Student: The target is nucleoside diphosphate kinase, the enzyme that transfers phosphate between nucleotides. What is the site like?

Tutor: It is a surface of helices and loops, mixing charged and polar side chains with a few aromatic rings. Every structure and binding outcome here is a prediction from modelled complexes, and none is measured.

Student: The target sequence is: MERTYVMVKPDGVARGLIGEVVSRLEKKGLTLVGAKLMRIDEALATQHYAEHVGKAFFPDLLAFITSGPVFAMVWEGDEAVAMARLMMGKTNPLEAEQGTIRGDFAVHMNRNVIHGSDSAESAKREIGLFFNDAELLSYEKAIDVWL

The starting design, a 63-residue minibinder with three helices, is: SLDRRKINDLIDYLEESADERDIGNVDDAAAALLALLAGGARISRRKRRRFDHAMRRIERARQ

This is the structural model for those sequences.
Amino acid sequence: MERTYVMVKPDGVARGLIGEVVSRLEKKGLTLVGAKLMRIDEALATQHYAEHVGKAFFPDLLAFITSGPVFAMVWEGDEAVAMARLMMGKTNPLEAEQGTIRGDFAVHMNRNVIHGSDSAESAKREIGLFFNDAELLSYEKAIDVWL
Amino acid sequence: SLDRRKINDLIDYLEESADERDIGNVDDAAAALLALLAGGARISRRKRRRFDHAMRRIERARQ
Repeated sequence: MERTYVMVKPDGVARGLIGEVVSRLEKKGLTLVGAKLMRIDEALATQHYAEHVGKAFFPDLLAFITSGPVFAMVWEGDEAVAMARLMMGKTNPLEAEQGTIRGDFAVHMNRNVIHGSDSAESAKREIGLFFNDAELLSYEKAIDVWL
Repeated sequence: SLDRRKINDLIDYLEESADERDIGNVDDAAAALLALLAGGARISRRKRRRFDHAMRRIERARQ
């Protein structure tokens, strides 16, 4: 089964949207295999945004992602990367459809609530950055067995 | 200006991501550019077309 990294960003946590995000992904049939509320320090943020280091906008990204706690998650399921991104909606909230997380809840262009890995390769990298193997669990849900 | 440099860096990055067809984690970069524009930063018509074109290509690659 494929795994993906999903994170409620500081704006989503501050708005109390953790439960809504978890509920949507779980009801879609994805399995939560890791979760923690954490603060991203500068070292971790620099690794996460490594491709942006040296760009004029990098300090803005760093300041935002370290501005408050995030809720970091790993979800597992068939096509989990694509499924999570479909449920998130487009990056521009004015273009995100109703029924997606960004379409329903994002109110500003630079405050889009949620991050999800954009490929299987990015998912492996991001999961490794944010989680230890011991923090990731395997288990079987009843719905998976009967479907 | 600093805003100009941010915009240039953002557009260059988005185009590079679209050209390579490896659309990595571009969401935060795109959001940063949109935030600068919403906050009143100005860009030339040429740079706006580059941004719009790059975003269209990235969104197509995601489908």

What does p.Glu59Asp do to it?

Tutor: Predicted affinity is about the same. Binder Glu59, in the third helix, only grazes target Lys90 and Thr91, and the shorter aspartate holds no steady contact, so there seems little to lose. Glutamate stays, since a replacement is carried forward only when it improves on the best design so far.

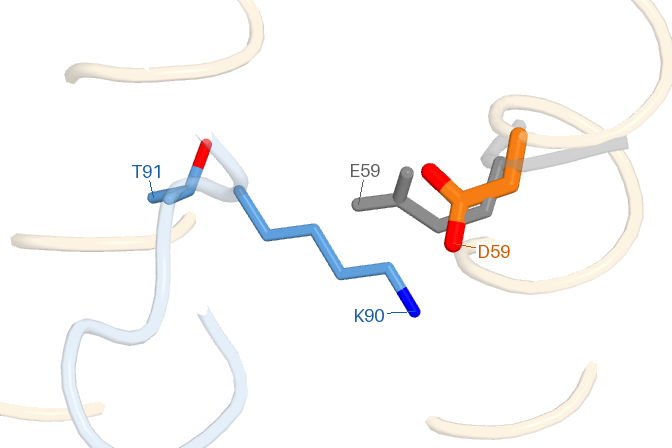
The p.Glu59Asp replacement beside target Lys90 and Thr91, with the old side chain gray, the new one orange and target residues blue. Only one of the repeated predictions is pictured each time, with dashes for its possible hydrogen bonds; the description keeps to bonds found in a majority of the models.

Student: And p.Asp9Leu, in the first helix?

Tutor: The modelled interaction gets much weaker. Binder Asp9 rests against target Lys55 and Phe57 and hydrogen-bonds to the backbone of target Ala56. Leucine's side chain cannot form that bond, which may explain the loss, but the mutant cannot be placed reliably on the target.

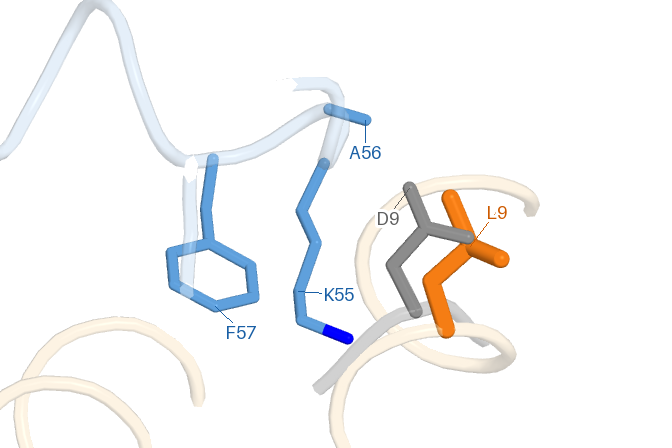
The p.Asp9Leu replacement beside target Lys55, Ala56 and Phe57.

Student: How does p.Ala35Asp fare?

Tutor: The predicted effect is positive, making this the best design so far. Binder Ala35, in the second helix, simply lies against target Asn110. Aspartate keeps that contact and adds a hydrogen bond, a likely source of the gain. Elsewhere, binder Lys6 now packs against target Asp60.

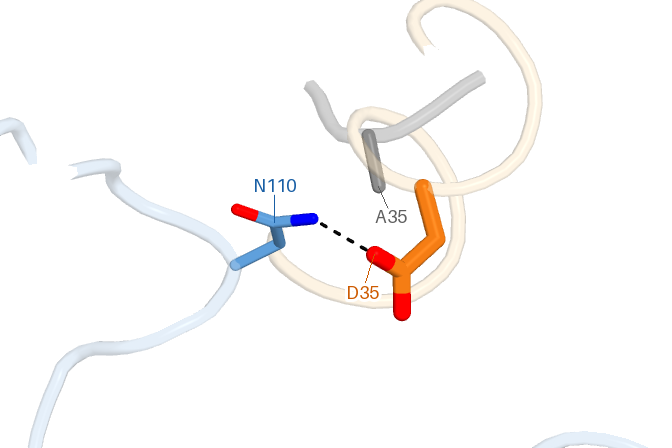
The p.Ala35Asp replacement beside target Asn110.

Student: What if that position then changes by p.Asp35Asn?

Tutor: The mutant scores about level with the best design so far. Asparagine retains both the packing and the hydrogen bond with target Asn110, suggesting that hydrogen bonding matters more here than charge. Binder Asp22 also comes near the similarly charged target Glu51. The binder keeps Asp35.

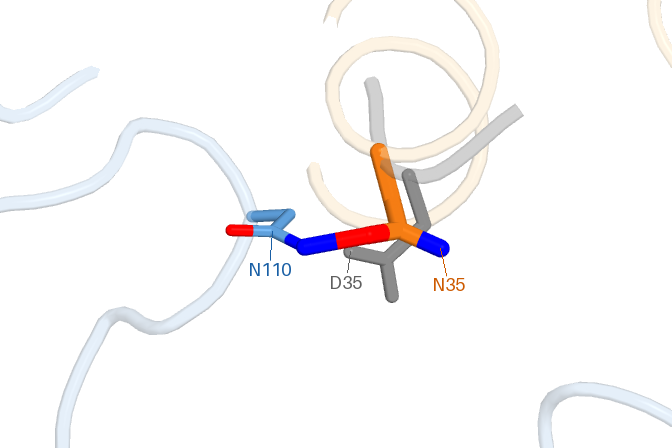
The p.Asp35Asn replacement beside target Asn110.

Student: What about p.Gln63Asp, at the binder's tail?

Tutor: The predicted effect is neutral, so glutamine stays. Binder Gln63 just brushes target Lys90. An aspartate could in principle pair with that lysine, but it makes no lasting contact with the target.

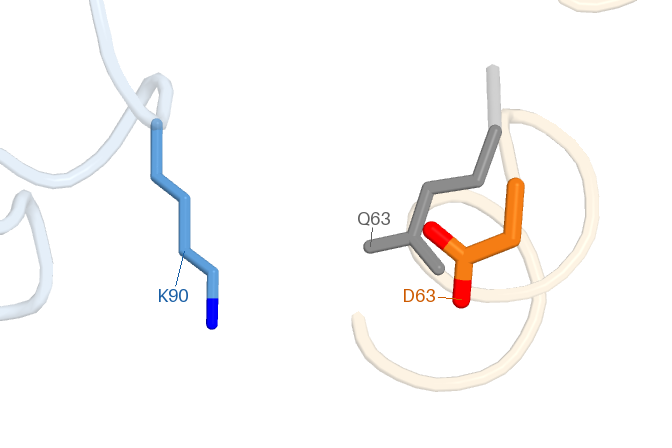
The p.Gln63Asp replacement with target Lys90.

Student: And its neighbour, with p.Arg62Asn?

Tutor: Predicted affinity hardly moves, and arginine stays. Binder Arg62, in the third helix, hydrogen-bonds to target Thr91 and forms a salt bridge with target Asp118, but sits near the positive target Arg85. Asparagine trades all this for a hydrogen bond to that arginine.

Meanwhile, binder Asp22 approaches the negative target Asp118, binder Asn25 loses its bond to the target His48 backbone, and binder Asp27 loses its salt bridge to target Arg85. Relief from repulsion may offset these costs.

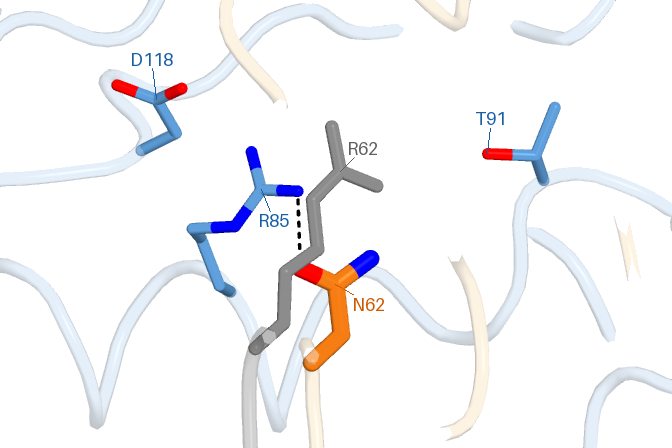
The p.Arg62Asn replacement among target Arg85, Thr91 and Asp118.

Student: What happens with p.Ile23Leu, in the loop after the first helix?

Tutor: The modelled interaction is essentially unchanged, so leucine is not adopted. Binder Ile23 scarcely reaches target Asp118 and Ser122, whereas Leu23 makes a backbone hydrogen bond to that aspartate. Other changes may cancel any benefit: binder Asn25 and Asp27 lose the same bonds as in the previous mutant, binder Asp35 stops packing against target Asn110, and binder Asp22 nears target Glu51.

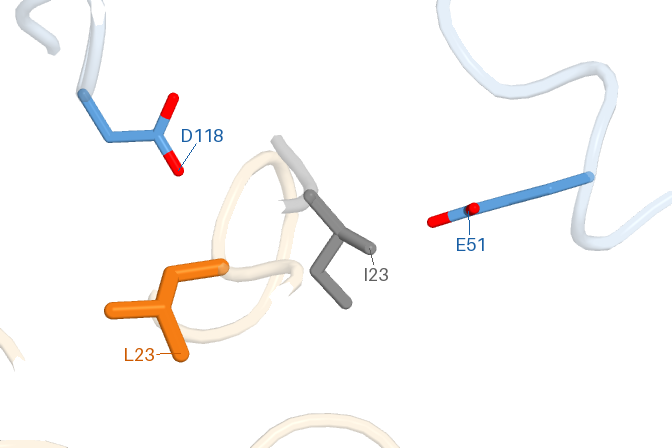
The p.Ile23Leu replacement with target Glu51 and Asp118.

Student: How about p.Ala31Ile, in the second helix?

Tutor: It scores about the same, and alanine remains. Binder Ala31 touches target Asn110, while the larger isoleucine also reaches target Thr91 and Asn112. These partners are polar, so covering them with hydrocarbon may bring little reward.

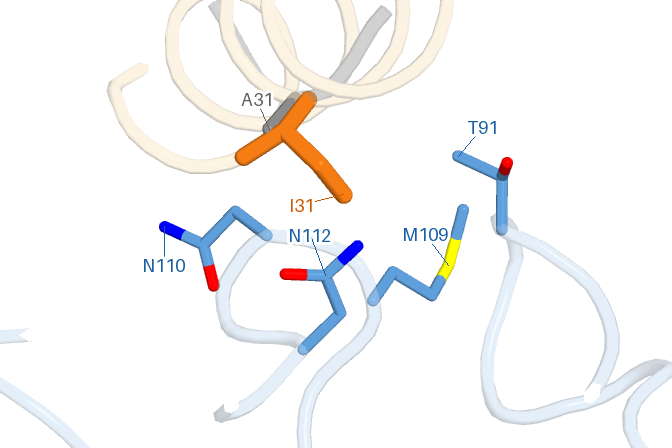
The p.Ala31Ile replacement among target Thr91, Met109, Asn110 and Asn112.

Student: In the same helix, what does p.Asp28Met do?

Tutor: Predicted affinity is lower. Binder Asp28 forms a salt bridge with target Lys9, and both hydrogen-bonds to and lies against target Tyr49. The mutant's position on the target is uncertain, but uncharged methionine is presumably a poor substitute for a carboxylate serving both an amine and a hydroxyl.

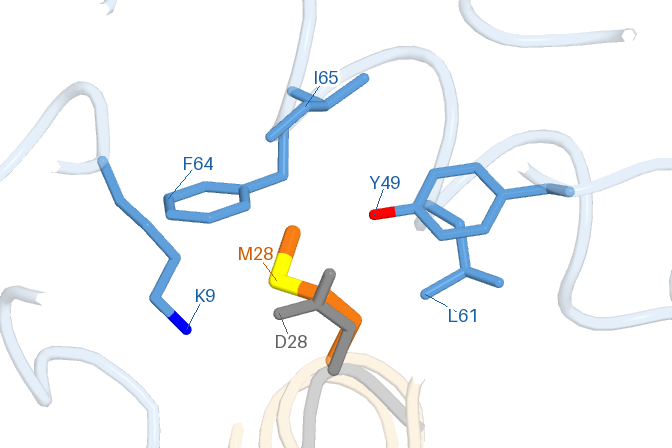
The p.Asp28Met replacement among target Lys9, Tyr49, Leu61, Phe64 and Ile65.

Student: And p.Asn25Trp, back in the loop?

Tutor: This mutant scores far below the best design so far. Binder Asn25 hydrogen-bonds to target His48, including its backbone, and leans on target Tyr49. With tryptophan, no dependable bound arrangement emerges. Its double ring may be too large to fit while preserving those bonds.

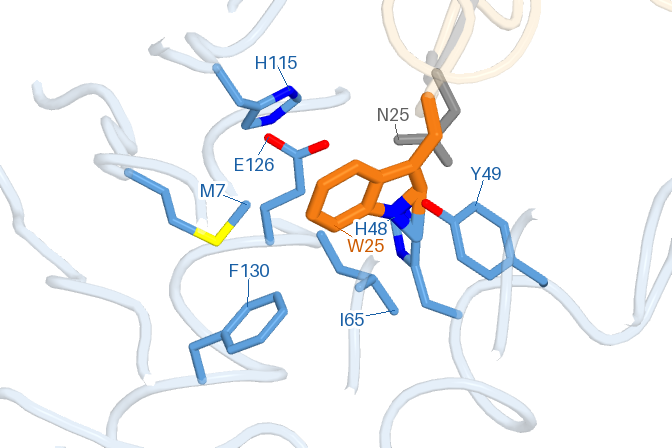
The p.Asn25Trp replacement with surrounding target residues, including His48, Tyr49 and His115.

Student: What comes of p.Leu10His, in the first helix?

Tutor: The predicted effect is negative. Both side chains lie against target Phe57. Binder Tyr13 gains contact with target Lys55 and binder Ala29 with target Phe57, while binder Lys6 stops packing against target Asp60. The contacts give no clear explanation, though polar histidine may suit the phenyl ring less well than leucine does.

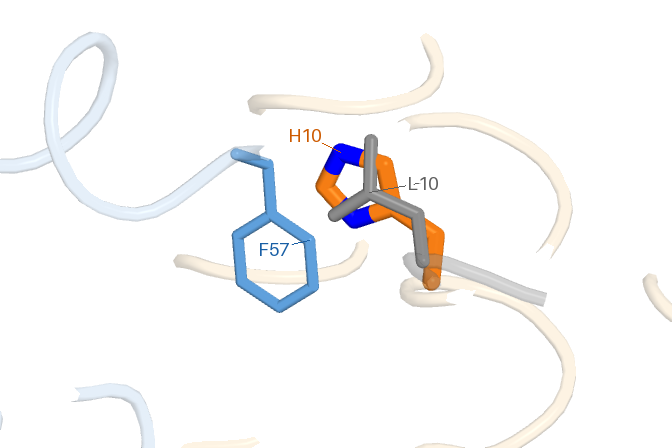
The p.Leu10His replacement beside target Phe57.

Student: What about p.Ile23Phe?

Tutor: The modelled interaction gets stronger, and binder Phe23 is carried forward with Asp35. Where isoleucine only skims target Asp118, phenylalanine packs against it and makes a backbone hydrogen bond. Leucine makes that bond without benefit, so the ring's packing probably matters.

The surroundings adjust too. Binder Asn25 exchanges its bond to the target His48 backbone for packing and a hydrogen bond with target His52. Binder Asp22 nears target Asp118, and binder Asp27 loses its salt bridge to target Arg85.

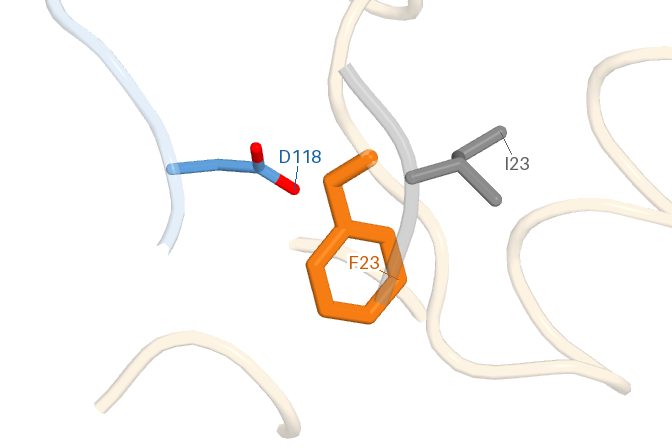
The p.Ile23Phe replacement beside target Asp118, with the old binder laid onto the new pose.

Student: On that background, how does p.Asn25His fare?

Tutor: Predicted affinity is higher, so binder His25 is kept. It preserves asparagine's contacts with target Tyr49 and His52, adds packing against target His48 and Glu51, and restores the hydrogen bond to the target His48 backbone. A compact polar ring seems to fill this space better than asparagine, without tryptophan's bulk.

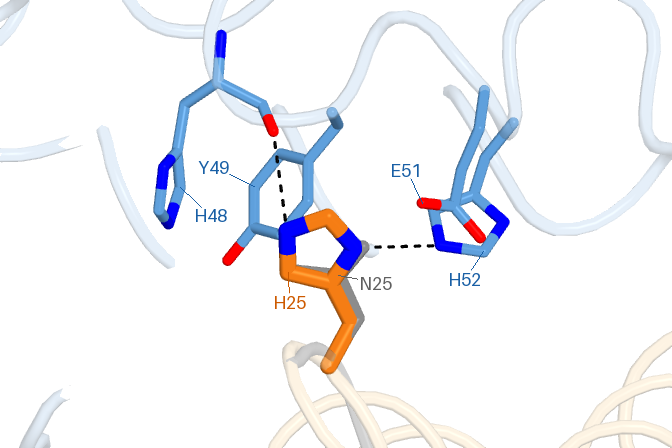
The p.Asn25His replacement among target His48, Tyr49, Glu51 and His52.

Student: And p.Ala29Val, in the second helix?

Tutor: It scores below the best design so far. Binder Ala29 has only marginal contact with target Leu61, while valine presses against target Phe57. That added contact does not explain the decline. Crowding is possible, as is a cost from valine's lower preference for helices.

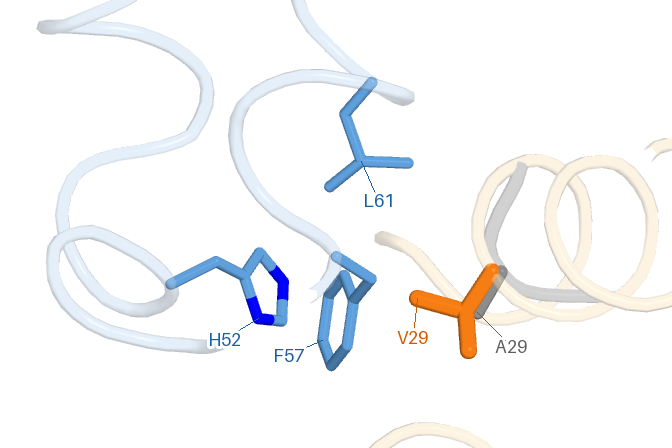
The p.Ala29Val replacement with target His52, Phe57 and Leu61.

Student: What does p.Tyr13Phe do?

Tutor: The modelled interaction gets weaker. Either ring, projecting from the first helix, rests on target His52, so the immediate contacts leave this unexplained. The replacement removes only a hydroxyl. Binder Tyr13 hydrogen-bonds to target Glu51 in the starting design, hinting that the hydroxyl suits this polar spot, although that bond is absent from the best design so far.

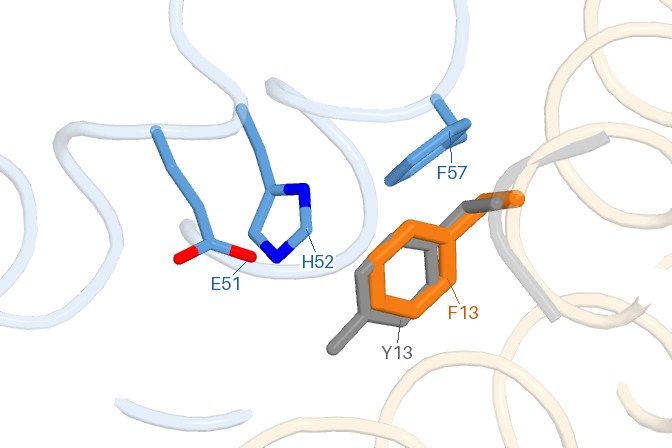
The p.Tyr13Phe replacement with target Glu51, His52 and Phe57.

Student: How about p.Phe23Ser?

Tutor: The predicted effect is strongly negative. Serine keeps the backbone hydrogen bond to target Asp118 but loses the ring's packing. Binder His25 also loses its packing against target Glu51 and His52 and its hydrogen bond to the latter, suggesting that phenylalanine helps position the whole loop.

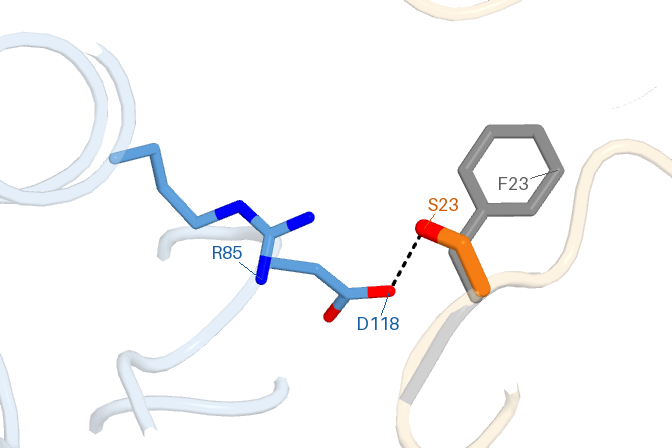
The p.Phe23Ser replacement with target Arg85 and Asp118.

Student: And p.Phe23Lys?

Tutor: Predicted affinity is far lower. Despite its opposite charge, lysine hardly meets target Asp118, and both the packing and the backbone bond disappear. Binder His25 gains a hydrogen bond to target Glu51, and binder Asp22 moves clear of that glutamate, but these changes apparently cannot compensate. Phenylalanine stays.

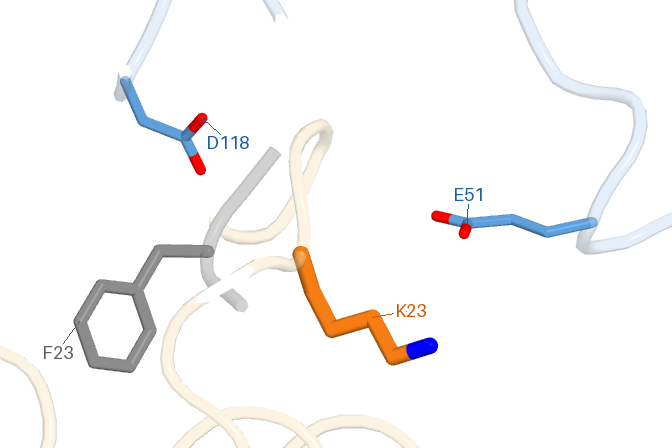
The p.Phe23Lys replacement with target Glu51 and Asp118.

Student: What happens with p.Leu10Val?

Tutor: The modelled interaction holds steady, and leucine is retained. Valine still sits against target Phe57, which binder Ala29 now touches too. Taken with the histidine mutant, this suggests that nonpolar character matters more here than exact size.

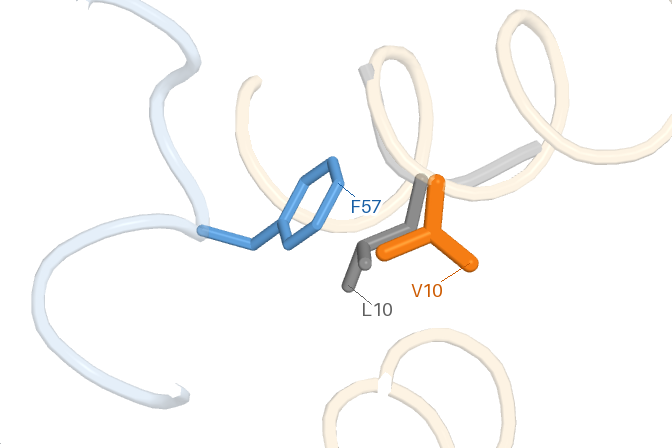
The p.Leu10Val replacement beside target Phe57.

Student: What about p.Leu34Glu, in the second helix?

Tutor: It scores above the best design so far and is kept. Both leucine and glutamate lie against target Met109 and Asn110, so the contacts do not account for the gain. Glutamate may preserve the packing through its carbon chain while offering water a more suitable tip.

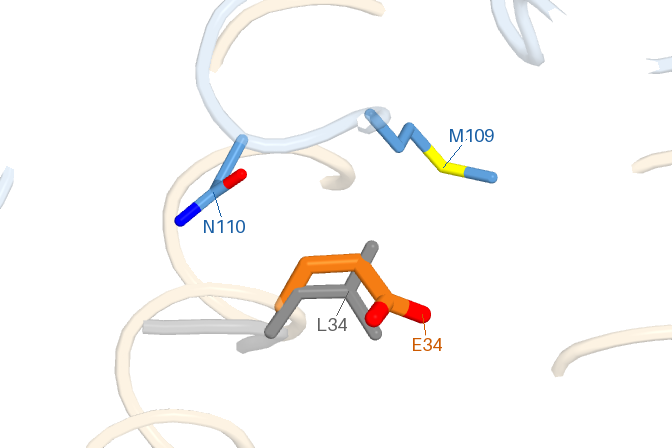
The p.Leu34Glu replacement beside target Met109 and Asn110.

Student: Which design ranks highest overall?

Tutor: The one with p.Ile23Phe + p.Asn25His + p.Leu34Glu + p.Ala35Asp. Its predicted affinity is far higher than the starting design's, and its interface is modelled with confidence. Its sequence is: SLDRRKINDLIDYLEESADERDFGHVDDAAAALEDLLAGGARISRRKRRRFDHAMRRIERARQ

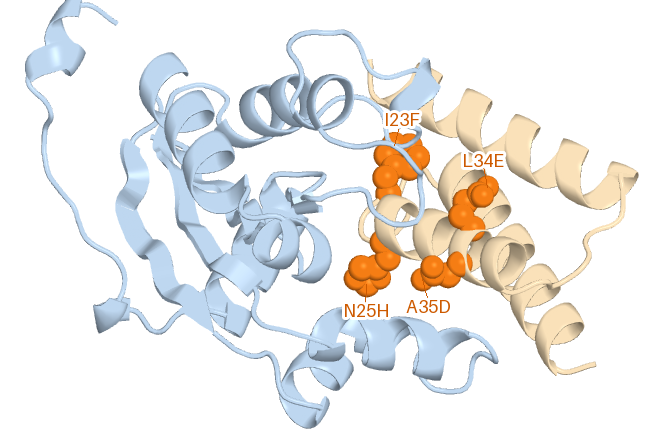
The whole final complex, with the target pale blue, the binder pale orange and side chains that differ from the start as orange spheres.

Student: So what does this target want from a binder?

Tutor: In the binder's loop, the predictions favor an aromatic Phe23 against target Asp118 and the small polar ring of His25 among target His48, Tyr49, Glu51 and His52. In its first helix, they favor Asp9 bonding to the target Ala56 backbone, a nonpolar residue 10 on target Phe57, and Tyr13 with its hydroxyl intact.

In its second helix, they favor Asp28 facing target Lys9 and Tyr49, a small Ala29, glutamate at 34, and a hydrogen-bonding residue 35 for target Asn110. Binder Lys6 also pairs with target Asp60, and binder Asp27 with target Arg85 and Arg102, though no mutant tests either position.

The replacements at binder positions 31, 59, 62 and 63 make little difference. The predictions argue against serine or lysine at 23, tryptophan at 25, histidine at 10, valine at 29, and hydrophobic substitutes for the aspartates at 9 and 28.